Student: The target is ATP synthase subunit delta from Betaproteobacteria.

Target sequence: MAEPSTIARPYAEAAFQQAKQSSDLAGWSRLIARLAAGLQDPDTNRLLANPALASDKLSQALAEVCGAYSTEQKNFIQLLVVNERLSVVAALAEAFETLRNSYEQVLDAHVVSAFPMDALQQQSMVDALKSKYGRNVKLSVALDESLIGGVVIRIGDEVIDASILGKVSQLADALR

Starting minibinder: DPREIKLRILIAAYFELLEAYQEAYEDYRRRKDDGTATDEMRERLFELPRDLAEFIELIDRVRR

Predicted complex (target, then binder):
């Protein structure tokens, strides 16, 4: 017998990808929390498993009560009903929030710049990194005049080298 | 509002099941009159009222 968390994990991952693609993590959290509130009770799940309940009618009722407003959210509810996964919605909710919390942690970006960056330049970089990585970014800036120009950004395990020194080094390697 | 969400789900599902029962009952009567009714159809008609009653009992418990 598979544990509920094991069964729920692929559904939580699918919902999380949809929430990211639509930029609506909060809306998906709210939908899944309402599903869990209504469905985590074993007596409710047993009654909703009645084969005389048409899957499309049950899916419509769940979507209306829980406030699904997008096609993707309605399709997700239908997927849970058709695959008979309403019993794991509590585990699904926990898995979704774990994914969301990990994703919404602030990324530390350490920027080394050849020149001082003013507040507008720093905010523009935060916005660009947030757009690229889809997460909030905490920026720290250090000055390093040996870069000649440009910036080197260290974020997570990645390094983005947009310095003139990095360009010169790349050309030197290529001419060897 | 966990309790309210559960009540709304149970009430909506109850009415869908009631509609399914009414349709099954009318279909059975029609087929009994023309001789095509099956034992399976008859068994469904005995089971569905018990299922409907269980919905009502749970709805009443949640409303308390």

Tutor: All structures and binding changes here are computed predictions, with nothing measured at the bench.

Student: Which word fits the design with L17N and D51W: stronger or weaker?

Tutor: Much weaker, by prediction. The binder's Leu17, on helix 1, rests against target Ala52 and Leu53, which polar asparagine only grazes. On helix 2, tryptophan trades Asp51's hydrogen bond with target Asn50 for packing against Leu47, Asn50 and Pro51. Either mutation could be responsible.

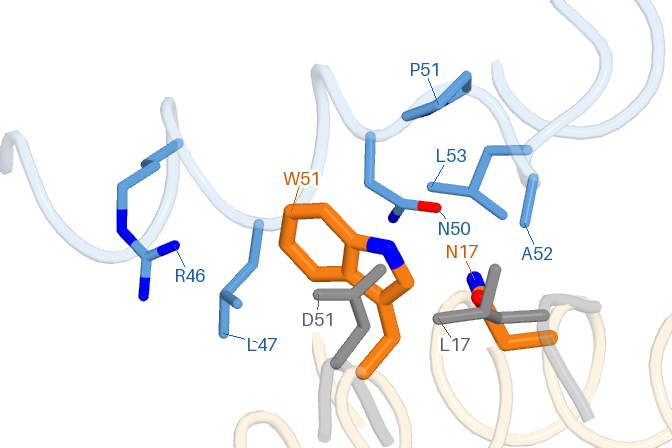
L17N and D51W near target Leu47, Asn50 and Leu53, with old side chains gray, new ones orange and target residues blue. These views use one predicted model apiece and draw its polar contacts as dashes; the discussion ignores those that don't recur across predictions.

Student: I'm tempted to drop D51Q. Would I miss a better binder?

Tutor: No, predicted binding declines. Glutamine still hydrogen-bonds to target Asn50, so the contacts don't explain the loss. Aspartate's charge or shorter reach may matter.

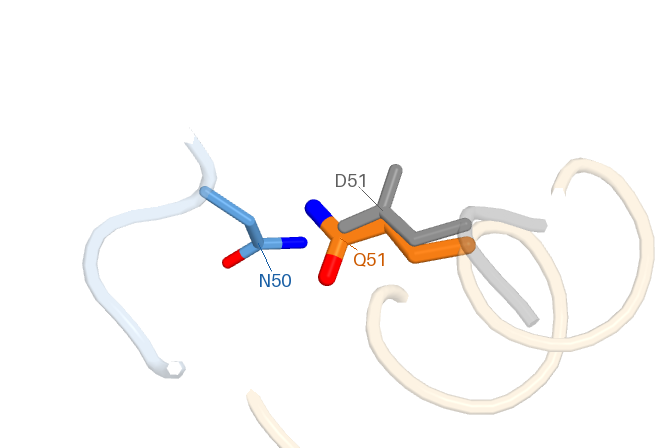
D51Q beside target Asn50.

Student: Does I9R weaken binding?

Tutor: Yes, sharply, in the prediction. The binder's Ile9 sits among target Gly38, Leu39, Leu48, Leu62 and Val65. With arginine, the binder has no reliable placement, probably because burying a charge in that greasy pocket is costly.

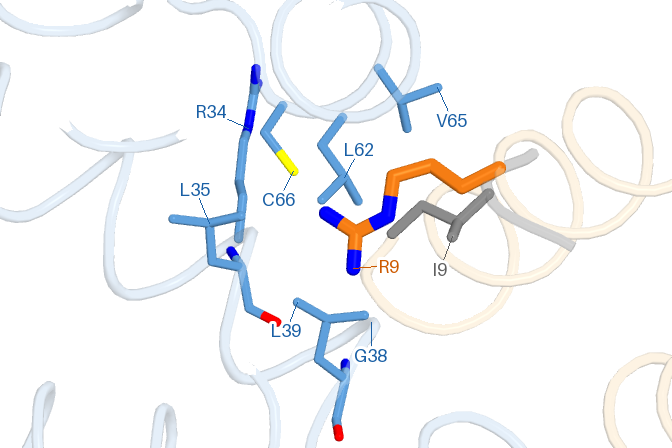
I9R, laid onto the earlier design's pose, near target Leu39, Leu62 and Val65.

Student: Is the design with L10S and E16D a weaker or stronger partner?

Tutor: Far weaker, the predictions suggest. On helix 1, Leu10 touches target Thr44 and Glu16 lies along target Lys57. The new binding geometry is uncertain. Both replacements are shorter and less favorable in a helix, so either might do the harm.

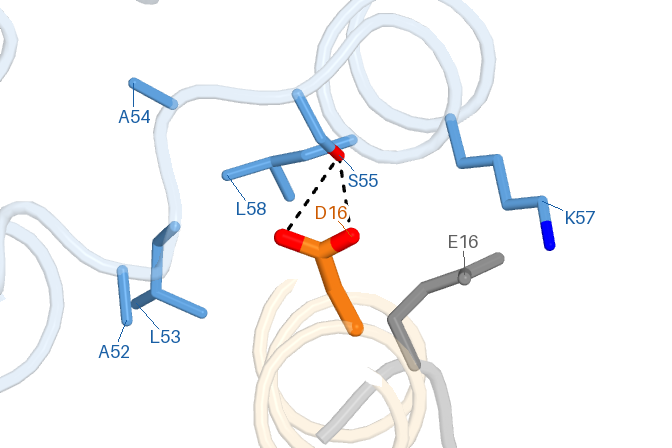
E16D near target Leu53, Lys57 and Leu58.

Student: Stronger or weaker for F55I?

Tutor: Predicted binding is much weaker. Phe55, on the binder's helix 2, covers target Leu47 and Leu48, and isoleucine yields no dependable pose. It is hydrophobic too, but its smaller, branched shape presumably cannot replace the broad ring.

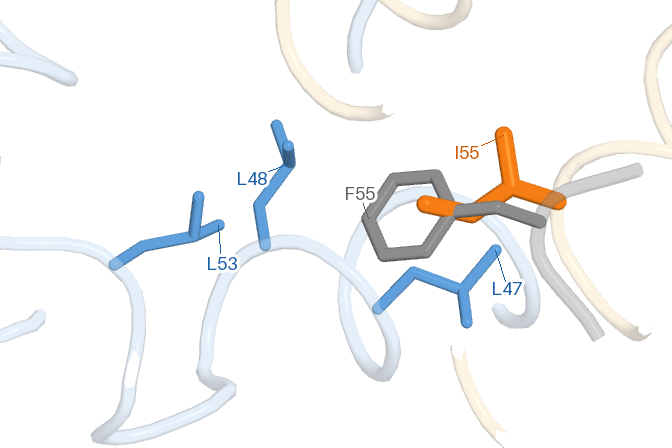
F55I near target Leu47, Leu48 and Leu53.

Student: Would skipping L17Q with R61M mean missing an improvement?

Tutor: No, modelled binding falls steeply, and the binder's position becomes unclear. Leu17's nonpolar side chain against target Ala52 and Leu53 turns polar, and methionine cannot make Arg61's salt bridge with target Asp43. The effects can't be separated.

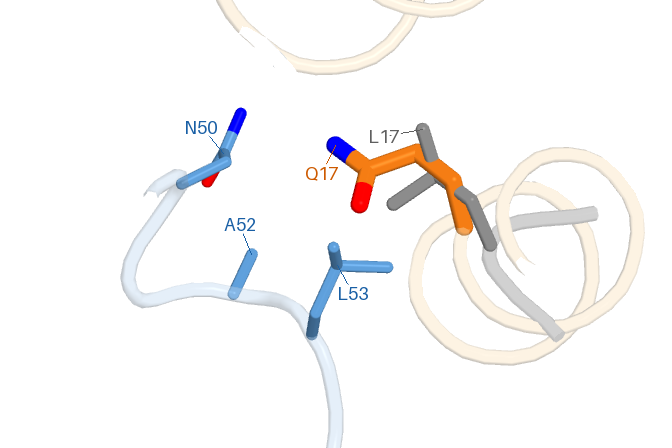
L17Q near target Asn50, Ala52 and Leu53.

Student: Do I5V and K6Y together weaken binding?

Tutor: Yes, greatly, by computation. Early in helix 1, Ile5 leans on target Arg34, while Lys6 skims Ala37, Gly38, Asp41 and Thr44. No trustworthy arrangement emerges afterward. Tyrosine might crowd that spot, but this design alone cannot clear valine.

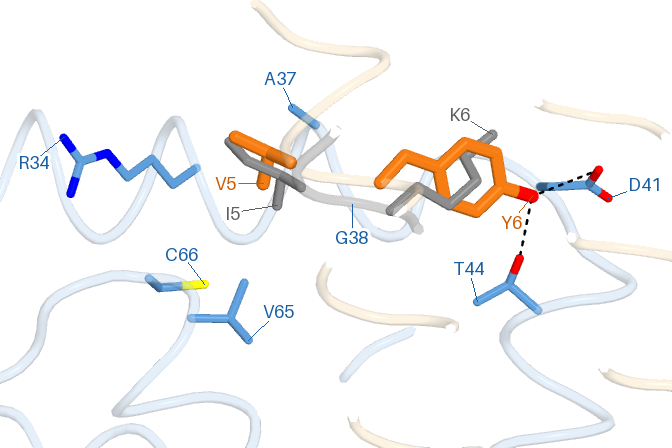
I5V and K6Y near target Arg34, Gly38, Asp41 and Thr44.

Student: Do L48M and E54A make a weaker or stronger partner?

Tutor: Neither, it is predicted. The binder's Leu48 only brushes target Asn50 and Ala52, and methionine stays peripheral. Alanine gives up Glu54's salt bridge with target Arg46 and most of its contact with Leu47, while binder Leu17 slips off target Leu53. That bridge seems dispensable, unless methionine compensates. The starting design remains the current lead.

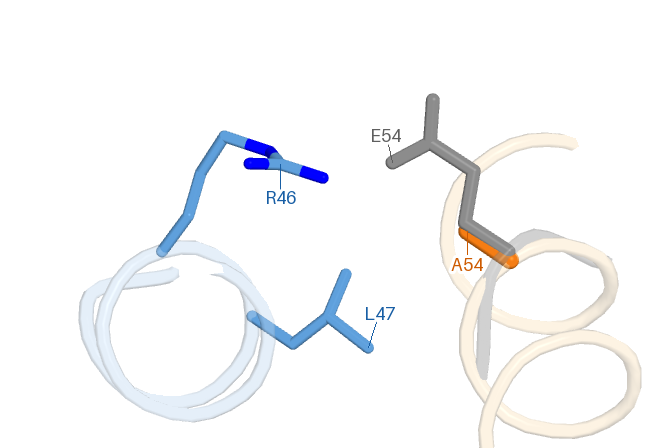
E54A beside target Arg46 and Leu47.

Student: Pick the word for L17A with A20L: stronger or weaker?

Tutor: Weaker, by a large predicted margin, with no settled pose. Alanine removes most of the side chain that meets target Ala52 and Leu53, while leucine adds bulk where binder Ala20 just reaches Ala52. Every design replacing Leu17 has suffered, though always with a second mutation.

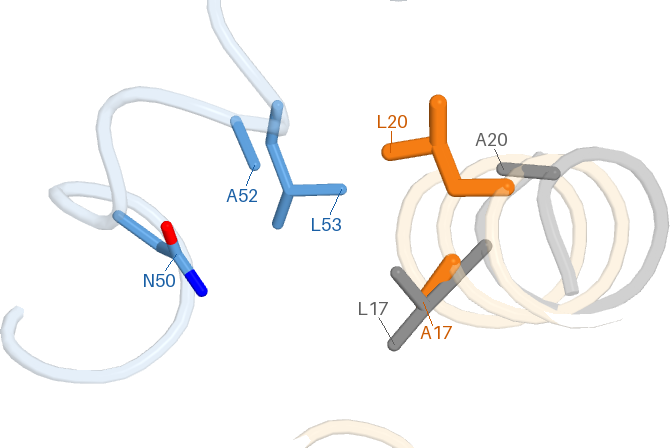
L17A and A20L near target Asn50, Ala52 and Leu53.

Student: Suppose I drop R8Q with I9R. Am I losing a better binder?

Tutor: No, expected binding drops heavily, and the placement is unreliable. Binder Arg8 ordinarily lies against target Val65. Replacing it with glutamine doesn't rescue I9R, whose charge in the hydrophobic pocket is probably enough to explain the result.

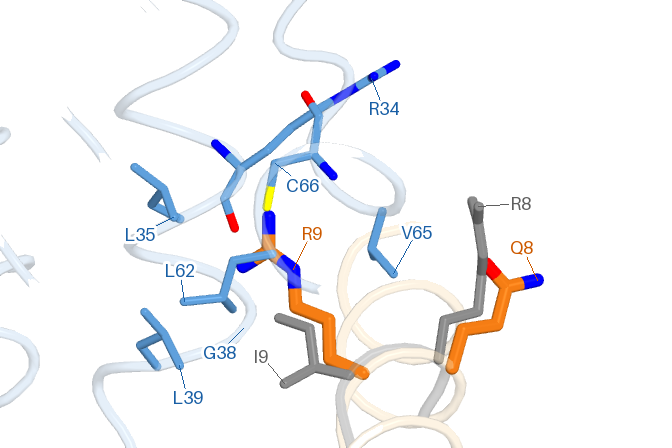
R8Q and I9R, laid onto the earlier design's pose, near target Leu39, Leu62 and Val65.

Student: Does A13E weaken binding?

Tutor: Yes, severely, according to the prediction. Ala13, on helix 1, makes faint contact with target Leu48 and Leu53. Glutamate leaves no credible pose, likely because it pushes bulk and charge toward those leucines. A light contact need not mean spare room.

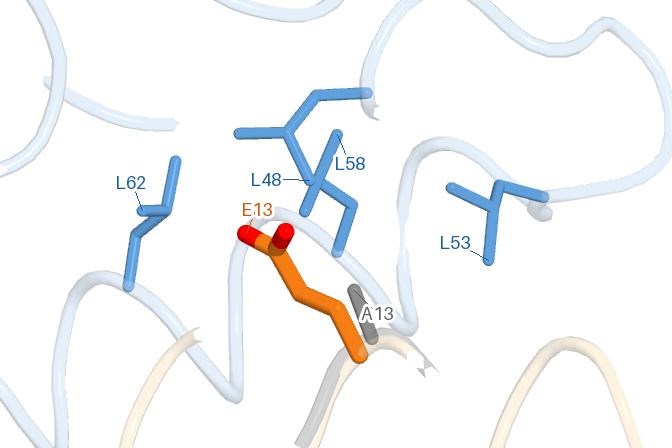
A13E, laid onto the earlier design's pose, near target Leu48, Leu53, Leu58 and Leu62.

Student: Is the E16L design a weaker or stronger partner?

Tutor: Stronger, in the prediction. Like glutamate, leucine lies against target Lys57, and it may suit the hydrocarbon stem of that lysine better. Binder Glu19 now forms a salt bridge with Lys57, though Leu17 loses its packing with target Ala52. This becomes the current lead, so E16L carries forward.

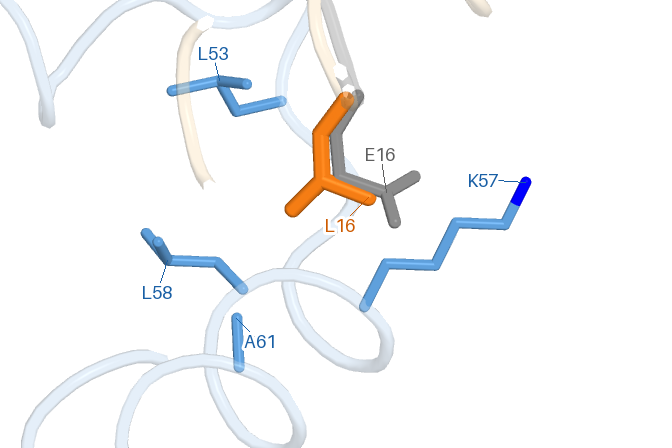
E16L near target Leu53, Lys57, Leu58 and Ala61.

Student: Against that lead, is R61K stronger or weaker?

Tutor: Neither; predicted binding is about equal. Binder Arg61 forms a salt bridge with target Asp43, which the shorter lysine scarcely reaches. The bridge may add little, or the retained positive charge may suffice. Arg61 stays.

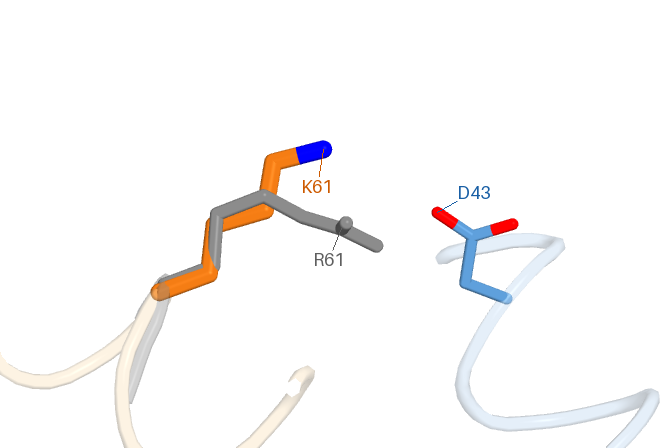
R61K beside target Asp43.

Student: I'm tempted to leave out A20E. Would I miss a better binder?

Tutor: No, it is computed to bind about the same. The binder's Ala20 hardly meets target Ala52, whereas glutamate gains a salt bridge to target Lys57. That may be redundant, since Glu19 already pairs with this lysine in the current lead. Ala20 stays.

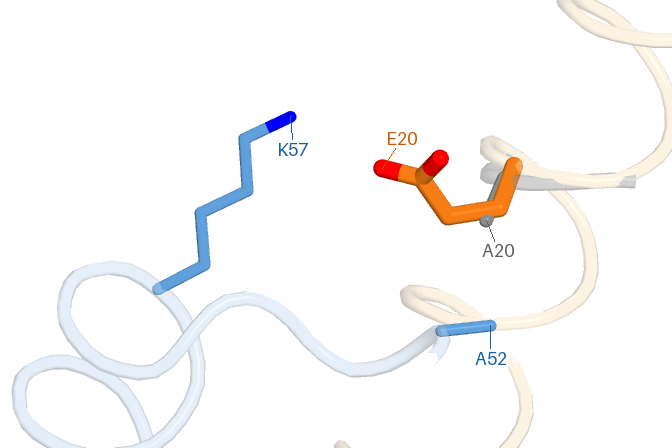
A20E near target Ala52 and Lys57.

Student: Does R8K weaken binding?

Tutor: No, modelled binding looks unaffected. Lysine lies against target Val65 as arginine does, plausibly because both offer a long hydrocarbon stem. The current lead keeps Arg8.

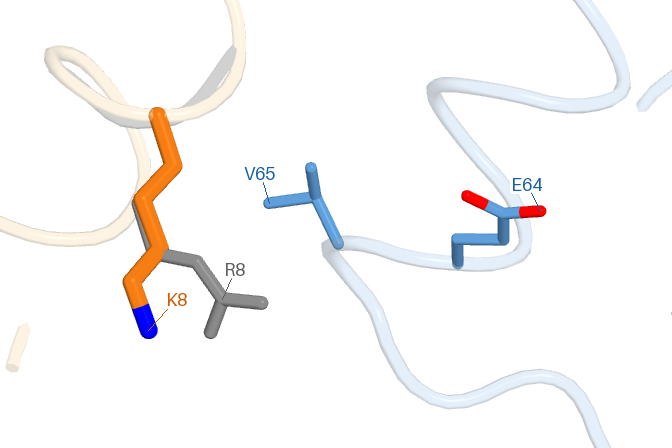
R8K near target Glu64 and Val65.

Student: Is I5V alone a weaker or stronger partner?

Tutor: Apparently neither, going by the prediction. Valine preserves Ile5's contact with target Arg34, and the current lead is unchanged. This points to K6Y as the trouble in the earlier pair, although that design lacked E16L.

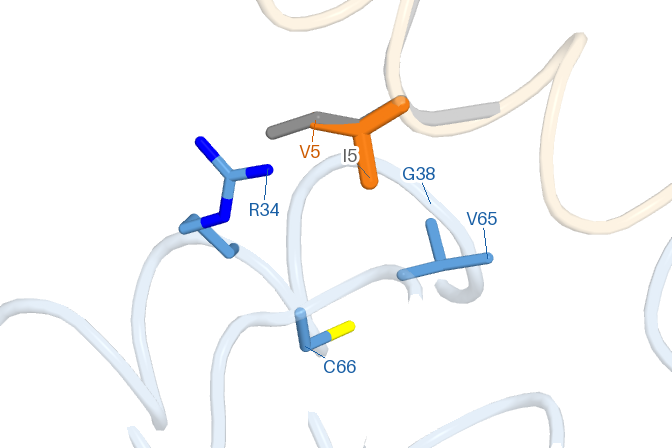
I5V near target Arg34, Gly38 and Val65.

Student: Which word fits K6Q with I9M: stronger or weaker?

Tutor: Stronger, by prediction. In the current lead, Lys6 forms a salt bridge with target Asp41. Glutamine instead hydrogen-bonds to Asp41 and Thr44 and nestles against Gly38. Methionine keeps Ile9's contacts with target Gly38, Leu39, Leu62 and Val65, and exchanges Leu48 for Leu35. Binder Ala13 now settles against target Leu48, and binder Leu58 against target Thr44. A flexible, uncharged side chain may fit the pocket well, but neither mutation can take sole credit. Both carry forward.

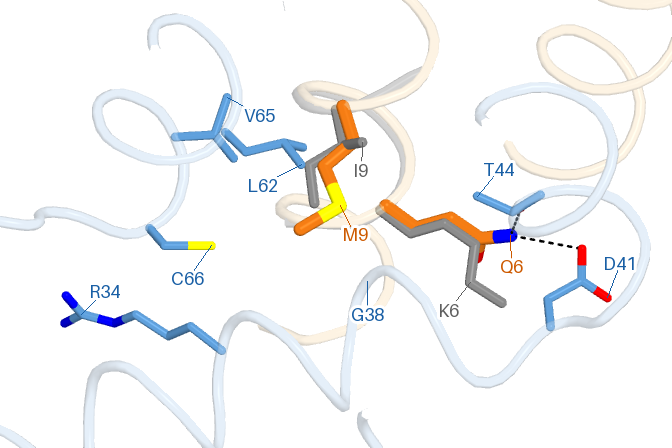
K6Q and I9M near target Gly38, Asp41, Thr44, Leu62 and Val65.

Student: Which design is best overall?

Tutor: The one combining K6Q, I9M and E16L. It is predicted to bind far better than the start, with a confidently modelled interface.

Its sequence is: DPREIQLRMLIAAYFLLLEAYQEAYEDYRRRKDDGTATDEMRERLFELPRDLAEFIELIDRVRR

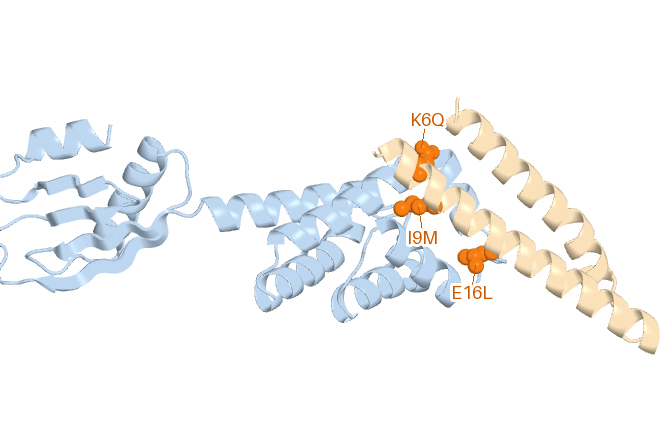
The whole final complex, with the target pale blue, the binder pale orange and side chains that differ from the start as orange spheres.

Student: What does this target want from a binder?

Tutor: The predictions favor a hydrophobic center. That means methionine or isoleucine at binder position 9, facing target Leu39, Leu62 and Val65, a small alanine at 13, and phenylalanine at 55 over target Leu47 and Leu48. They also favor leucine at 16 along target Lys57 and, on evidence from paired mutations only, leucine at 10 and 17.

Around that center, they favor aspartate at 51 for target Asn50 and, alongside Met9, glutamine at 6 for target Asp41 and Thr44. Binder positions 5, 8 and 61 tolerate conservative swaps, and the salt bridges made from 20, 54 and 61 seem to offer little. The predictions argue against charge at 9 or 13, a smaller branched residue at 55, and probably a bulky ring at 6.